The target is an Rrf2 family transcriptional regulator from Oscillospiraceae, shown here in a stretch that may be only one domain of it: MKFSAKAKYALKLLVDLAEHQNNGYISLSDISKRQNISKKYLEQIVPMLVKSGILCTNRGNKGGYMLNKPTYSCTVGDVLRATEGELIPVENPQYESDKPVAFVWEEIHNVMETCIDSISVQDIIEHQKNYFDYCI
The binder is a minibinder of 86 residues, and the first working design reads: SPFLALLLLKALSKMVENQLKALDQAPSQGIHLSDSERREKVRRLRKIQRDARRAQRNYRRPGIQREARRLQREAYSVQRELRRAQ

Predicted structure:
């Protein structure tokens, strides 16, 4: 599995919102400035996150954004599915000769899918805090 | 393999822990459940958690892959119900 730039920046955007969402919607201009991500690029990502129910907005592309899910329930898996679509192949063997090895892909898929759904936005926040607290 | 089942069980334990924490954040974070619905979700998640920890201790037992997949289905069933409440 390879993270696209969209998935990486979506995660950075969500962490920024979680850390700065003090009872309000946050503009893309503010996120762009803090995260050093072009506003134009964020405008490509945000519609995917709104459509998936991860973000909500008060005035569309002219307003602000906030998280629409608890940080513990918003997962890396949610973000990947929103930005990449269906990432983990569905195993459906076409031939009888493929059936003996199809279980390999099924097992890998099950572990990977559960792993990406086991990492929340809150986990990223806590990891970031621990890293900087010990390095500073 | 038993090792892959162990990895799945560890990931499930973390997933369930996050689901329990998300229930503690509701309703201010977009999950809206009655008190009885919340208690029912918590009961199921804690049972999955106990079963996953027990399975991890005995991850080399016959049938461990089947148990891990059963717990996976149950955890994702609760996740789907929580998302409908959002």
């Amino acid at each position: 599995m390879k993270f696209s730039a969209k998935a990486k920046y979506a995660l950075k955007l969500l962490v920024d919102l979680a850390e700065h969402q003090n009872n309000g919607y946050i503009s893309l201009s503010d996120i762009s400035k803090r995260q050093n991500i072009s506003k134009k690029y964020l405008e490509q990502i945000v519609p995917m996150l709104v459509k998936s129910g991860i973000l909500c907005t008060n005035r569309g592309n002219k307003g602000g954004y906030m998280l629409n899910k608890p940080t513990y329930s918003c997962t890396v898996g949610d973000v990947l599915r929103a930005t990449e679509g269906e990432l983990i192949p569905v195993e459906n063997p076409q031939y009888e000769s493929d059936k003996p090895v199809a279980f390999v892909w099924e097992e890998i898929h099950n572990v990977m899918e559960t792993c990406i759904d086991s990492i929340s936005v809150q986990d990223i926040i806590e990891h970031q805090k621990n890293y900087f607290d010990y390095c500073i | 393999s038993p090792f892959l089942a162990l990895l799945l069980l560890k990931a499930l334990s973390k997933m369930v822990e996050n689901q329990l924490k998300a229930l503690d954040q509701a309703p201010s974070q977009g999950i809206h459940l009655s008190d009885s619905e919340r208690r029912e979700k918590v009961r199921r998640l804690r049972k999955i958690q106990r079963d996953a920890r027990r399975a991890q201790r005995n991850y080399r037992r016959p049938g461990i892959q089947r148990e891990a997949r059963r717990l996976q289905r149950e955890a994702y069933s609760v996740q789907r119900e929580l998302r409908r409440a959002q």
All structures and binding outcomes described here are computed predictions; none has been measured.

Does L4M + N18R give this binder better affinity for the target than the working design has? Both positions are on the binder's helix 1. Leu4 rests against the target's Glu107 and Val111, while Asn18 hydrogen-bonds to the backbone of the target's Ser118 and to Asp123. The first mutation swaps one greasy side chain for another; the second puts a long, positively charged one where a compact polar one was.

No, the predicted affinity is poorer, and the working design stays as it is. The model does not settle on a dependable placement for the variant, so there are no new contacts to read. Arginine's extra bulk may not suit the spot that asparagine filled, but the two mutations came together and neither can be blamed alone.

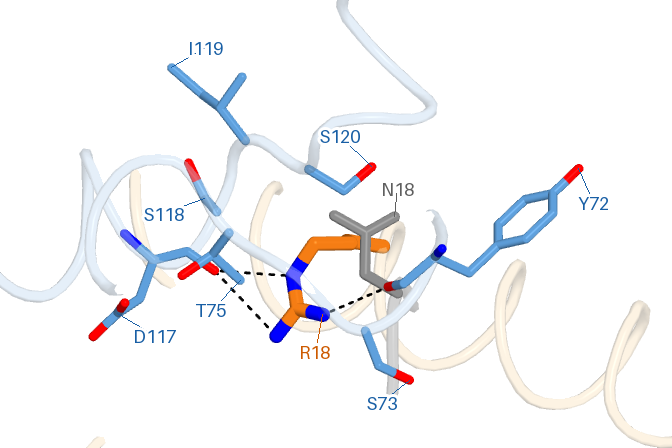
N18R on the binder, near the target's Tyr72, Asp117 and Ser118, with the old side chain in gray, the new one in orange and the target's residues in blue. In every panel, a dashed line is a polar contact in that particular model; a bond that most other predictions lack is treated as absent in the text.

Quick sanity check on M15R + Y76W: gain, loss, or wash? Met15, on helix 1, lies against the target's Ser118. Tyr76, on helix 3, hydrogen-bonds to the backbone of the target's Glu113 and to Asp117, and also rests against Asp117. One mutation trades a neutral side chain for a charged one, and the other trades one aromatic ring for a larger one.

Loss, and a large one by prediction, so both mutations are dropped. Again the modelled pose is too uncertain to show what replaces the old contacts. Tryptophan lacks tyrosine's hydroxyl, which may matter here, though this pair can't separate that from the arginine.

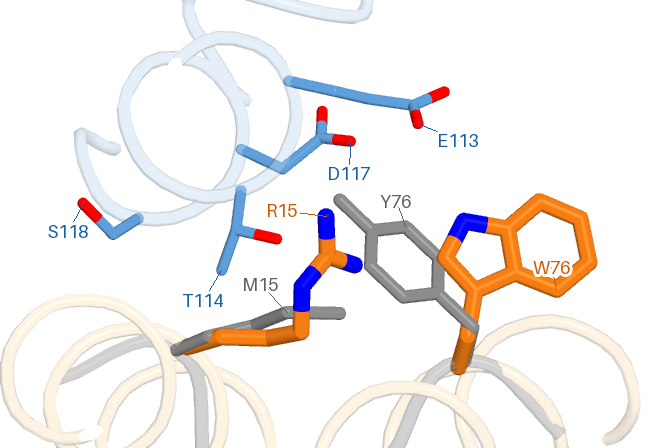
Y76W and M15R laid onto the earlier design's pose, beside the target's Glu113, Thr114, Asp117 and Ser118.

What's A11N likely to do to binding? Ala11 is in the middle of helix 1, where its small side chain sits against the target's Thr114. Asparagine is somewhat larger and can form hydrogen bonds, which alanine's side chain cannot.

Likely nothing: the predicted binding is about equal, and the working design keeps Ala11. The contacts do change, though. Asn11 hydrogen-bonds to the backbone of the target's Val111 and to Thr114, and touches Thr114 and Cys115. Meanwhile the binder's Leu8 gives up Val111 and Thr114 for Asn110, and Gln72 loses its hydrogen bond to Thr114. The gains and losses may simply offset each other.

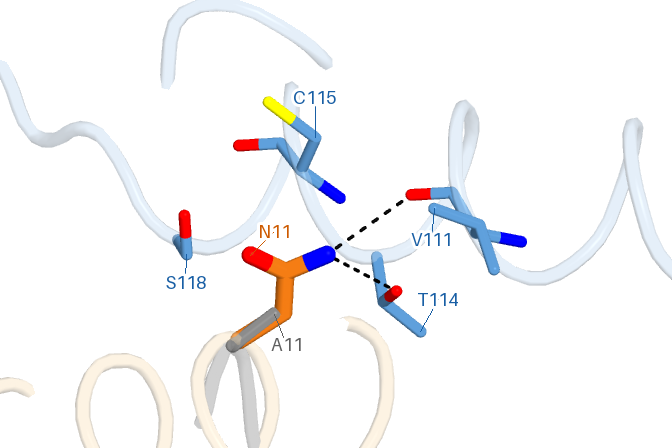
A11N on helix 1 of the binder, facing the target's Val111, Thr114, Cys115 and Ser118.

Does M15A strengthen how the binder holds onto the target? This time Met15 changes by itself. It is the long, flexible side chain lying against the target's Ser118, and alanine cuts it down to a single methyl group.

No, binding gets much weaker in the prediction, and methionine stays. The model offers no reliable pose for the variant. Since nothing else changed, the loss belongs to this position, and the likely reason is size: alanine is too short to fill the space methionine occupied.

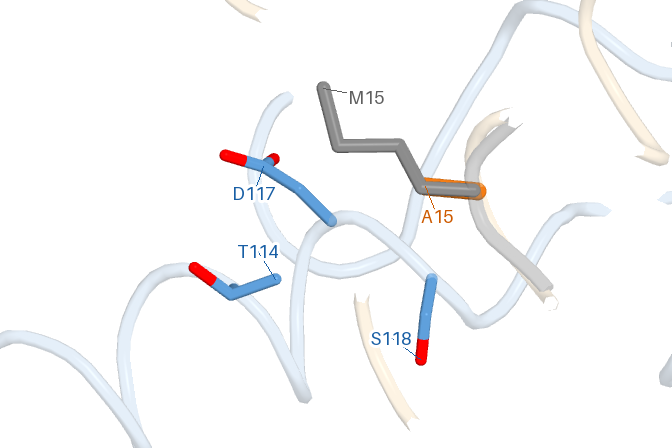
M15A laid onto the earlier design's pose, near the target's Thr114, Asp117 and Ser118.

If the L12Q + I31P variant were made, would it lose grip on the target? Leu12 is on helix 1 against the target's Thr114. Ile31 is in the loop after that helix, against the target's Pro70. The first mutation makes a greasy side chain polar, and the second brings in proline, which stiffens the backbone.

Yes, its grip is expected to loosen considerably, so neither mutation is carried forward. No trustworthy contacts emerge for either new residue. Putting a polar side chain in leucine's place could be costly, but the proline might be just as responsible.

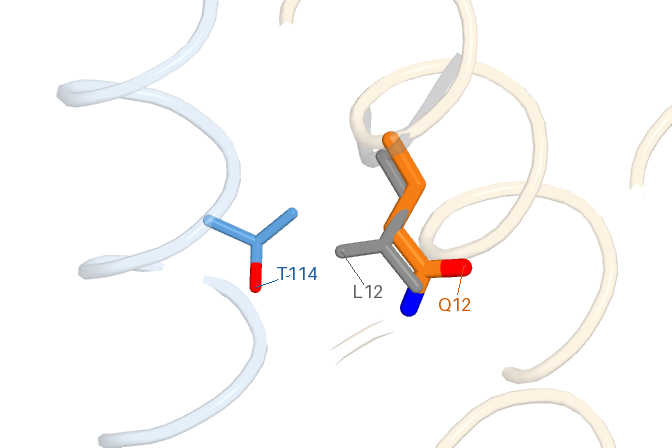
L12Q on helix 1 of the binder, next to the target's Thr114.

Would L4R + K21L hurt how this binder sticks to the target? Leu4 is the helix 1 residue touching the target's Glu107 and Val111. Lys21, farther along the same helix, lies against the target's Tyr72. So one position gains a positive charge and the other gives one up.

Yes, it's predicted to hurt, and badly; the working design is unchanged. The model can't place this variant with any assurance. An arginine might have been drawn to the negative charge of Glu107, but it would also put a charge beside greasy Val111, which may be part of the problem. The change at Lys21 clouds the verdict.

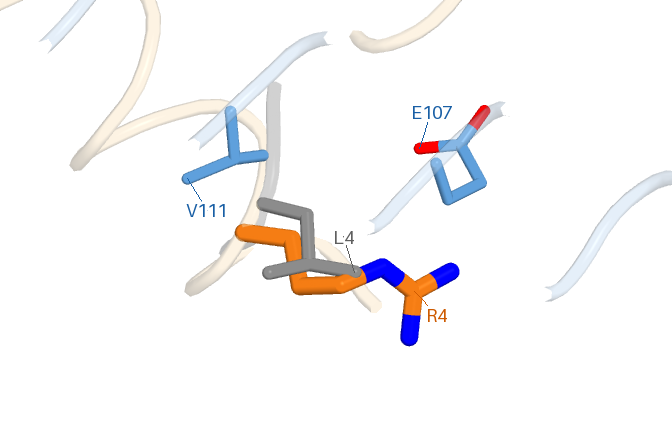
L4R on the binder, beside the target's Glu107 and Val111.

Does I31Q give the binder better affinity than the working design has? Ile31 is the loop residue resting on the target's Pro70. Glutamine is similar in reach but polar.

No, about equal affinity is predicted, and isoleucine is kept. Gln31 makes no lasting contact with the target, so the touch on Pro70 disappears at little cost. That may be because the binder's Gln25 and Gln29 also lie against Pro70 in the working design.

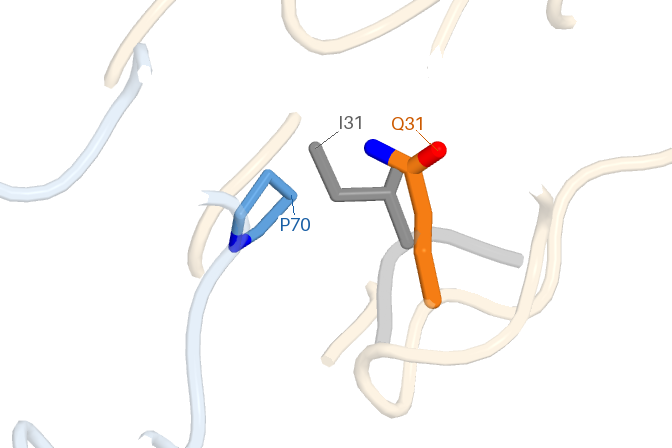
I31Q in the binder's loop, near the target's Pro70.

Quick sanity check on A22D + Q72R: gain, loss, or wash? Ala22, on helix 1, nestles against the target's Tyr72 and Ser73. Gln72, on helix 3, hydrogen-bonds to the backbone of the target's Asn110 and to Thr114. Both mutations bring in charge, negative at the first position and positive at the second.

Loss, and a heavy one in the prediction, so the working design keeps both original residues. The new side chains have no clear modelled position. Charges replacing neutral side chains at snug contacts may be the trouble, but the pair doesn't show which one matters more.

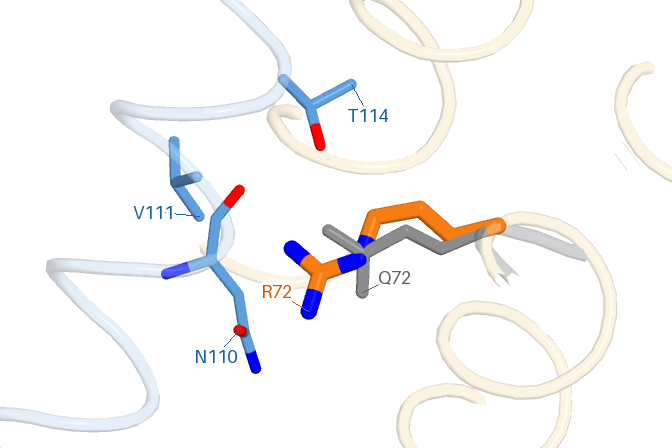
Q72R laid onto the earlier design's pose, near the target's Asn110, Val111 and Thr114.

What's R83A + Q86I likely to do to binding? These positions are at the far end of the binder, on helix 3 and in the tail just after it. Arg83 forms a salt bridge with the target's Asp78, but it is also close to two target residues of its own charge, Lys69 and Arg81. Gln86 hydrogen-bonds to the target's Ser73.

Likely enhance it: the prediction is plainly better, and both mutations join the working design. Ala83 has no lasting contact with the target, while Ile86 now rests against Lys69. Relief from the like charges around Arg83 may outweigh the lost salt bridge, though the two mutations were not tested apart.

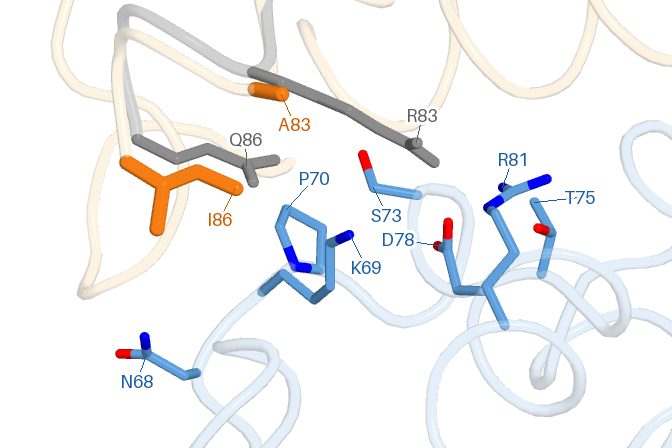
R83A and Q86I at the binder's far end, among the target's Lys69, Ser73, Asp78 and Arg81.

Does A11N + Q25N strengthen how the binder holds onto the target? Ala11 still sits against the target's Thr114. Gln25, near the end of helix 1, touches the target's Pro70 and Tyr72 and hydrogen-bonds to Thr71. Asparagine carries the same amide group as glutamine on a shorter side chain.

No, binding gets far weaker by prediction, and neither mutation is kept. The variant's pose is too unsure to read. Because A11N alone came out about even in the earlier background, suspicion falls on the shorter reach at position 25, but Q25N hasn't been tried by itself.

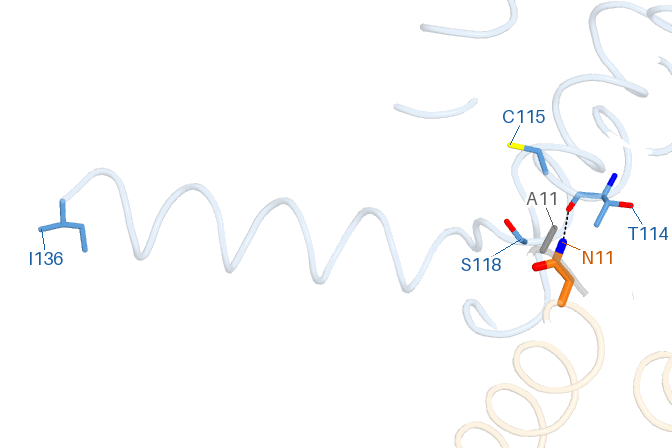
A11N on the binder, near the target's Thr114, Cys115, Ser118 and Ile136.

If the Y76R variant were made, would it lose grip on the target? Tyr76 hydrogen-bonds to the backbone of the target's Glu113 and to Asp117, and rests against Asp117. Arginine can also hydrogen-bond, and its positive charge is opposite to that of both acidic residues.

Yes, its grip is predicted to loosen greatly, so tyrosine stays. No dependable contacts appear for Arg76. With a single mutation, the loss traces to this position: opposite charge evidently doesn't make up for the missing tyrosine in the model, perhaps because the aromatic ring is gone.

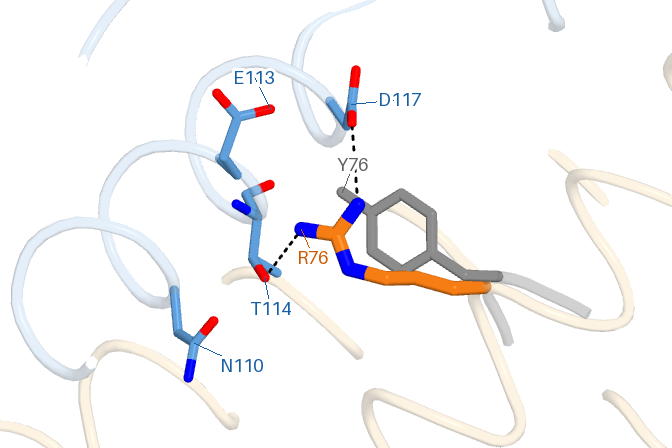
Y76R on helix 3 of the binder, near the target's Asn110, Glu113, Thr114 and Asp117.

Would A11R hurt how this binder sticks to the target? Ala11 is the small helix 1 residue against the target's Thr114. Arginine is far longer than either alanine or asparagine, and it is charged.

Yes, it's predicted to hurt severely, and Ala11 remains. The model finds no settled arrangement for the variant. Asparagine alone was tolerated here, so the position can accept some polarity; arginine's much greater size, its charge, or both are the likely obstacle.

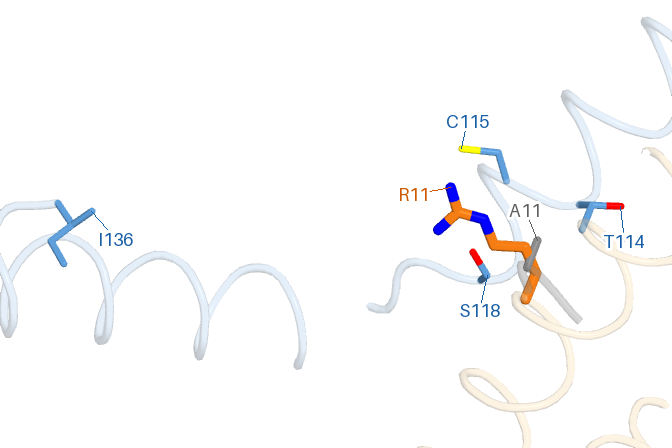
A11R on the binder, facing the target's Thr114, Cys115, Ser118 and Ile136.

Does Q25V + Y76H give better affinity than the working design has? Gln25 touches the target's Pro70 and Tyr72 and hydrogen-bonds to Thr71. Tyr76 holds its contacts with the target's Glu113 and Asp117. Valine is shorter than glutamine and has no polar group, while histidine keeps an aromatic ring but a smaller one.

No, much poorer affinity is predicted, and the working design keeps both residues. Neither replacement has a modelled position worth trusting. Valine cannot make glutamine's side-chain hydrogen bond, which may contribute, but the two effects can't be pulled apart.

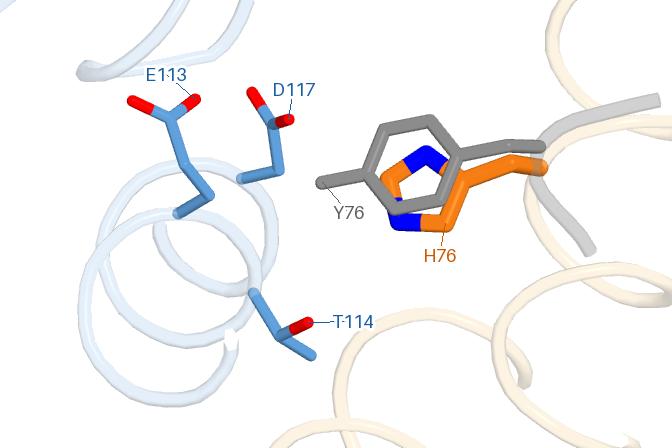
Y76H on the binder, beside the target's Glu113, Thr114 and Asp117.

Quick sanity check on L8E + Y76W: gain, loss, or wash? Leu8 is on helix 1 against the target's Val111 and Thr114, and Tyr76 is on helix 3 by Glu113 and Asp117. Glutamate brings a negative charge to the first site, while tryptophan brings a bulkier ring to the second.

Loss, again a large one as computed, and nothing is carried forward. The variant's contacts can't be read with any certainty. A charged glutamate is a poor match for greasy Val111, which may explain some of the drop, with tryptophan's share unknown.

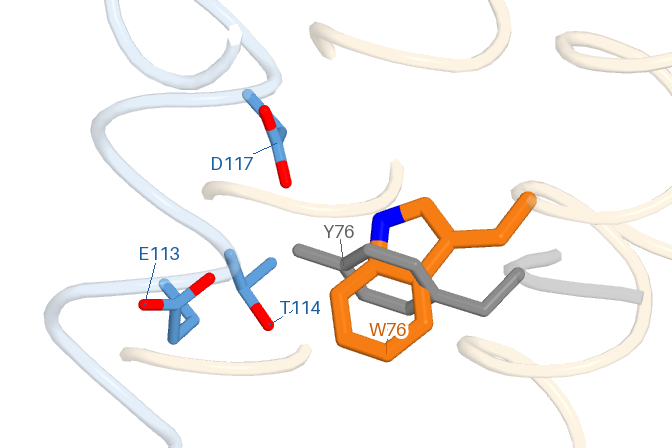
Y76W on the binder, near the target's Glu113, Thr114 and Asp117.

What's Y76L likely to do to binding? Here Tyr76 changes alone, from an aromatic side chain with a hydroxyl to a purely greasy one. At stake are the hydrogen bonds to the target's Glu113 backbone and Asp117.

Likely diminish it, and by a lot, so Tyr76 is retained. The model gives no firm pose for Leu76. Leucine's side chain cannot form hydrogen bonds, which is a likely reason for the loss.

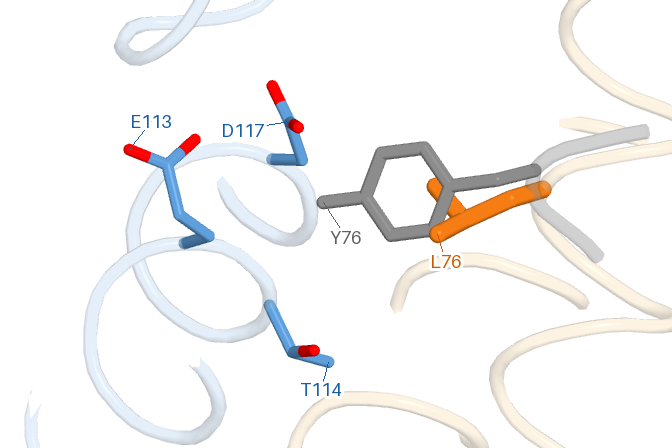
Y76L on the binder, near the target's Glu113, Thr114 and Asp117.

Does G30Y strengthen how the binder holds onto the target? Gly30 is in the loop after helix 1 and has no lasting contact with the target. Its neighbors Gln29 and Ile31 both touch the target's Pro70. Tyrosine puts a large aromatic side chain where there was none.

Yes, it plainly strengthens predicted binding, and G30Y joins the working design. Tyr30 now rests against the target's Pro70, and the binder's Ala26 does too. In exchange, Gln25 and Ile31 let go of Pro70, and Ile86 leaves Lys69. An aromatic ring is a good partner for proline, which probably helps.

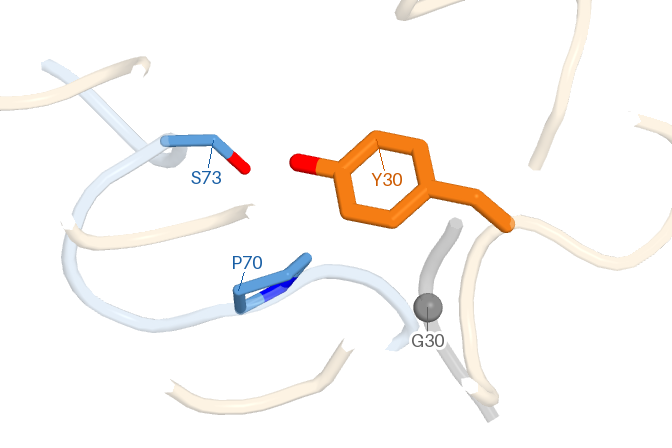
G30Y in the binder's loop, near the target's Pro70 and Ser73, with the old binder laid onto the new pose.

If the N18R + A52L variant were made, would it lose grip on the target? Asn18 hydrogen-bonds to the backbone of the target's Ser118 and to Asp123, and in the working design it also touches Tyr72. Ala52 is on helix 2 and has no steady contact with the target.

Yes, its grip is predicted to loosen sharply, and both mutations are set aside. The modelled pose is too doubtful to describe new contacts. Arginine may again be too bulky for asparagine's place, but a larger residue at position 52 might disturb the binder itself, so the cause stays open.

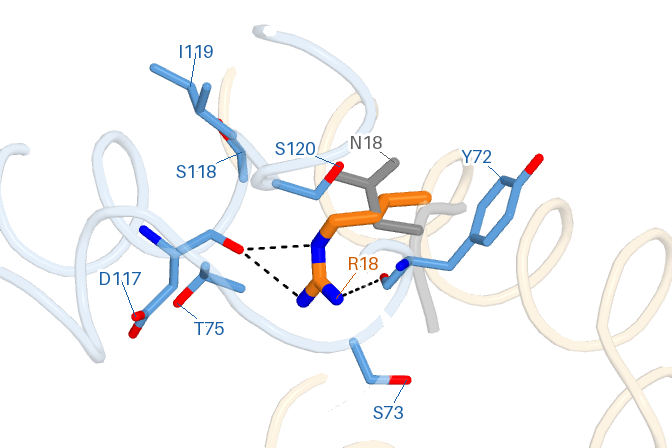
N18R on the binder, near the target's Tyr72, Asp117, Ser118 and Ser120.

Would L4F + A11N hurt how this binder sticks to the target? Leu4 lies against the target's Glu107 and Val111, and Ala11 against Thr114. Phenylalanine stays greasy but adds an aromatic ring, and asparagine adds a polar group.

No, it should help, actually: the prediction is plainly better, and both mutations are carried forward. Phe4 keeps the contacts with Glu107 and Val111. Asn11 hydrogen-bonds to the Val111 backbone and to Thr114, and touches Thr114 and Cys115. Binder residues Met15 and Gln72 now reach Thr114, and Tyr76 reaches Glu113, while Leu8 and Leu12 lose their contacts there. The larger greasy surface of Phe4 may help, but it was never tested without A11N.

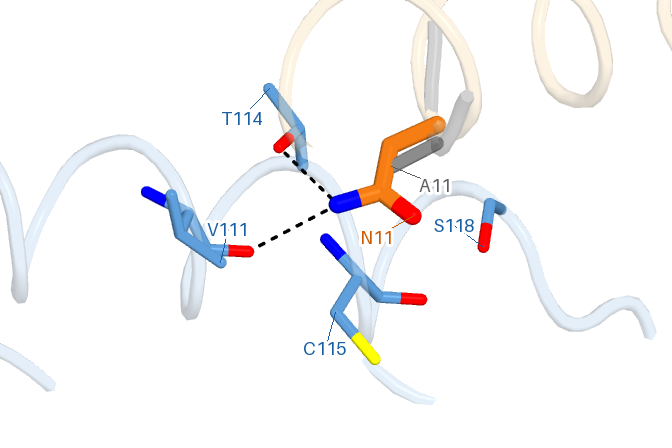
A11N on the binder, near the target's Val111, Thr114, Cys115 and Ser118.

The best design overall is this one, which carries L4F, A11N, G30Y, R83A and Q86I and is predicted to bind far better than the starting design: SPFFALLLLKNLSKMVENQLKALDQAPSQYIHLSDSERREKVRRLRKIQRDARRAQRNYRRPGIQREARRLQREAYSVQRELARAI

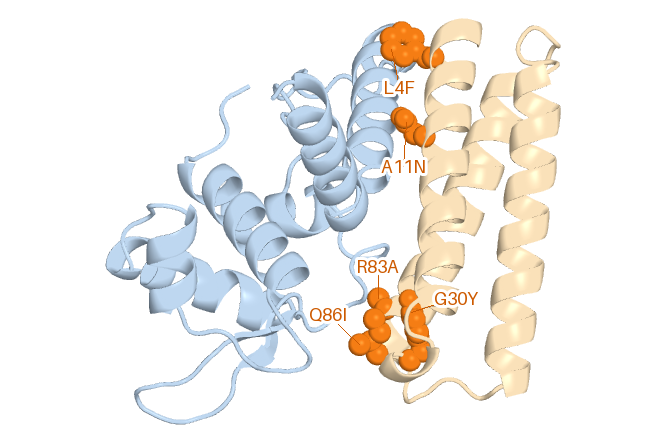
The whole final complex, with the target in pale blue, the binder in pale orange and the side chains that differ from the start as orange spheres.

What does this target want from a binder? The predictions favor a helix 1 that presents a greasy face to the target's Val111 and Thr114, with polar residues placed among it. Position 4 does well with a large greasy side chain; phenylalanine appears in the best design, though its own share is unproven. Position 11 wants something small or modest: asparagine is accepted, arginine is not. Position 15 needs methionine's length, since alanine alone costs a great deal. Asn18 is worth keeping for its hydrogen bonds near Ser118 and Asp123, as both variants with arginine there did worse, though never with that change alone.

On helix 3, Tyr76 looks hardest to replace. Arginine and leucine each fail alone, and tryptophan and histidine fail in company, which suggests that the ring and the hydroxyl both count. Around the target's Pro70, an aromatic residue at position 30 is favored, while position 31 tolerates a polar swap. Near the target's Lys69 and Arg81, the predictions lean away from more positive charge, with the caveat that R83A and Q86I were only tested together.

The main things to avoid are charges set into the close-fitting middle of the interface and trimmed side chains where length fills space. Leu8, Leu12, Lys21, Ala22, Gln25 and Gln72 deserve caution too, but they changed only in pairs, so their individual worth remains a guess.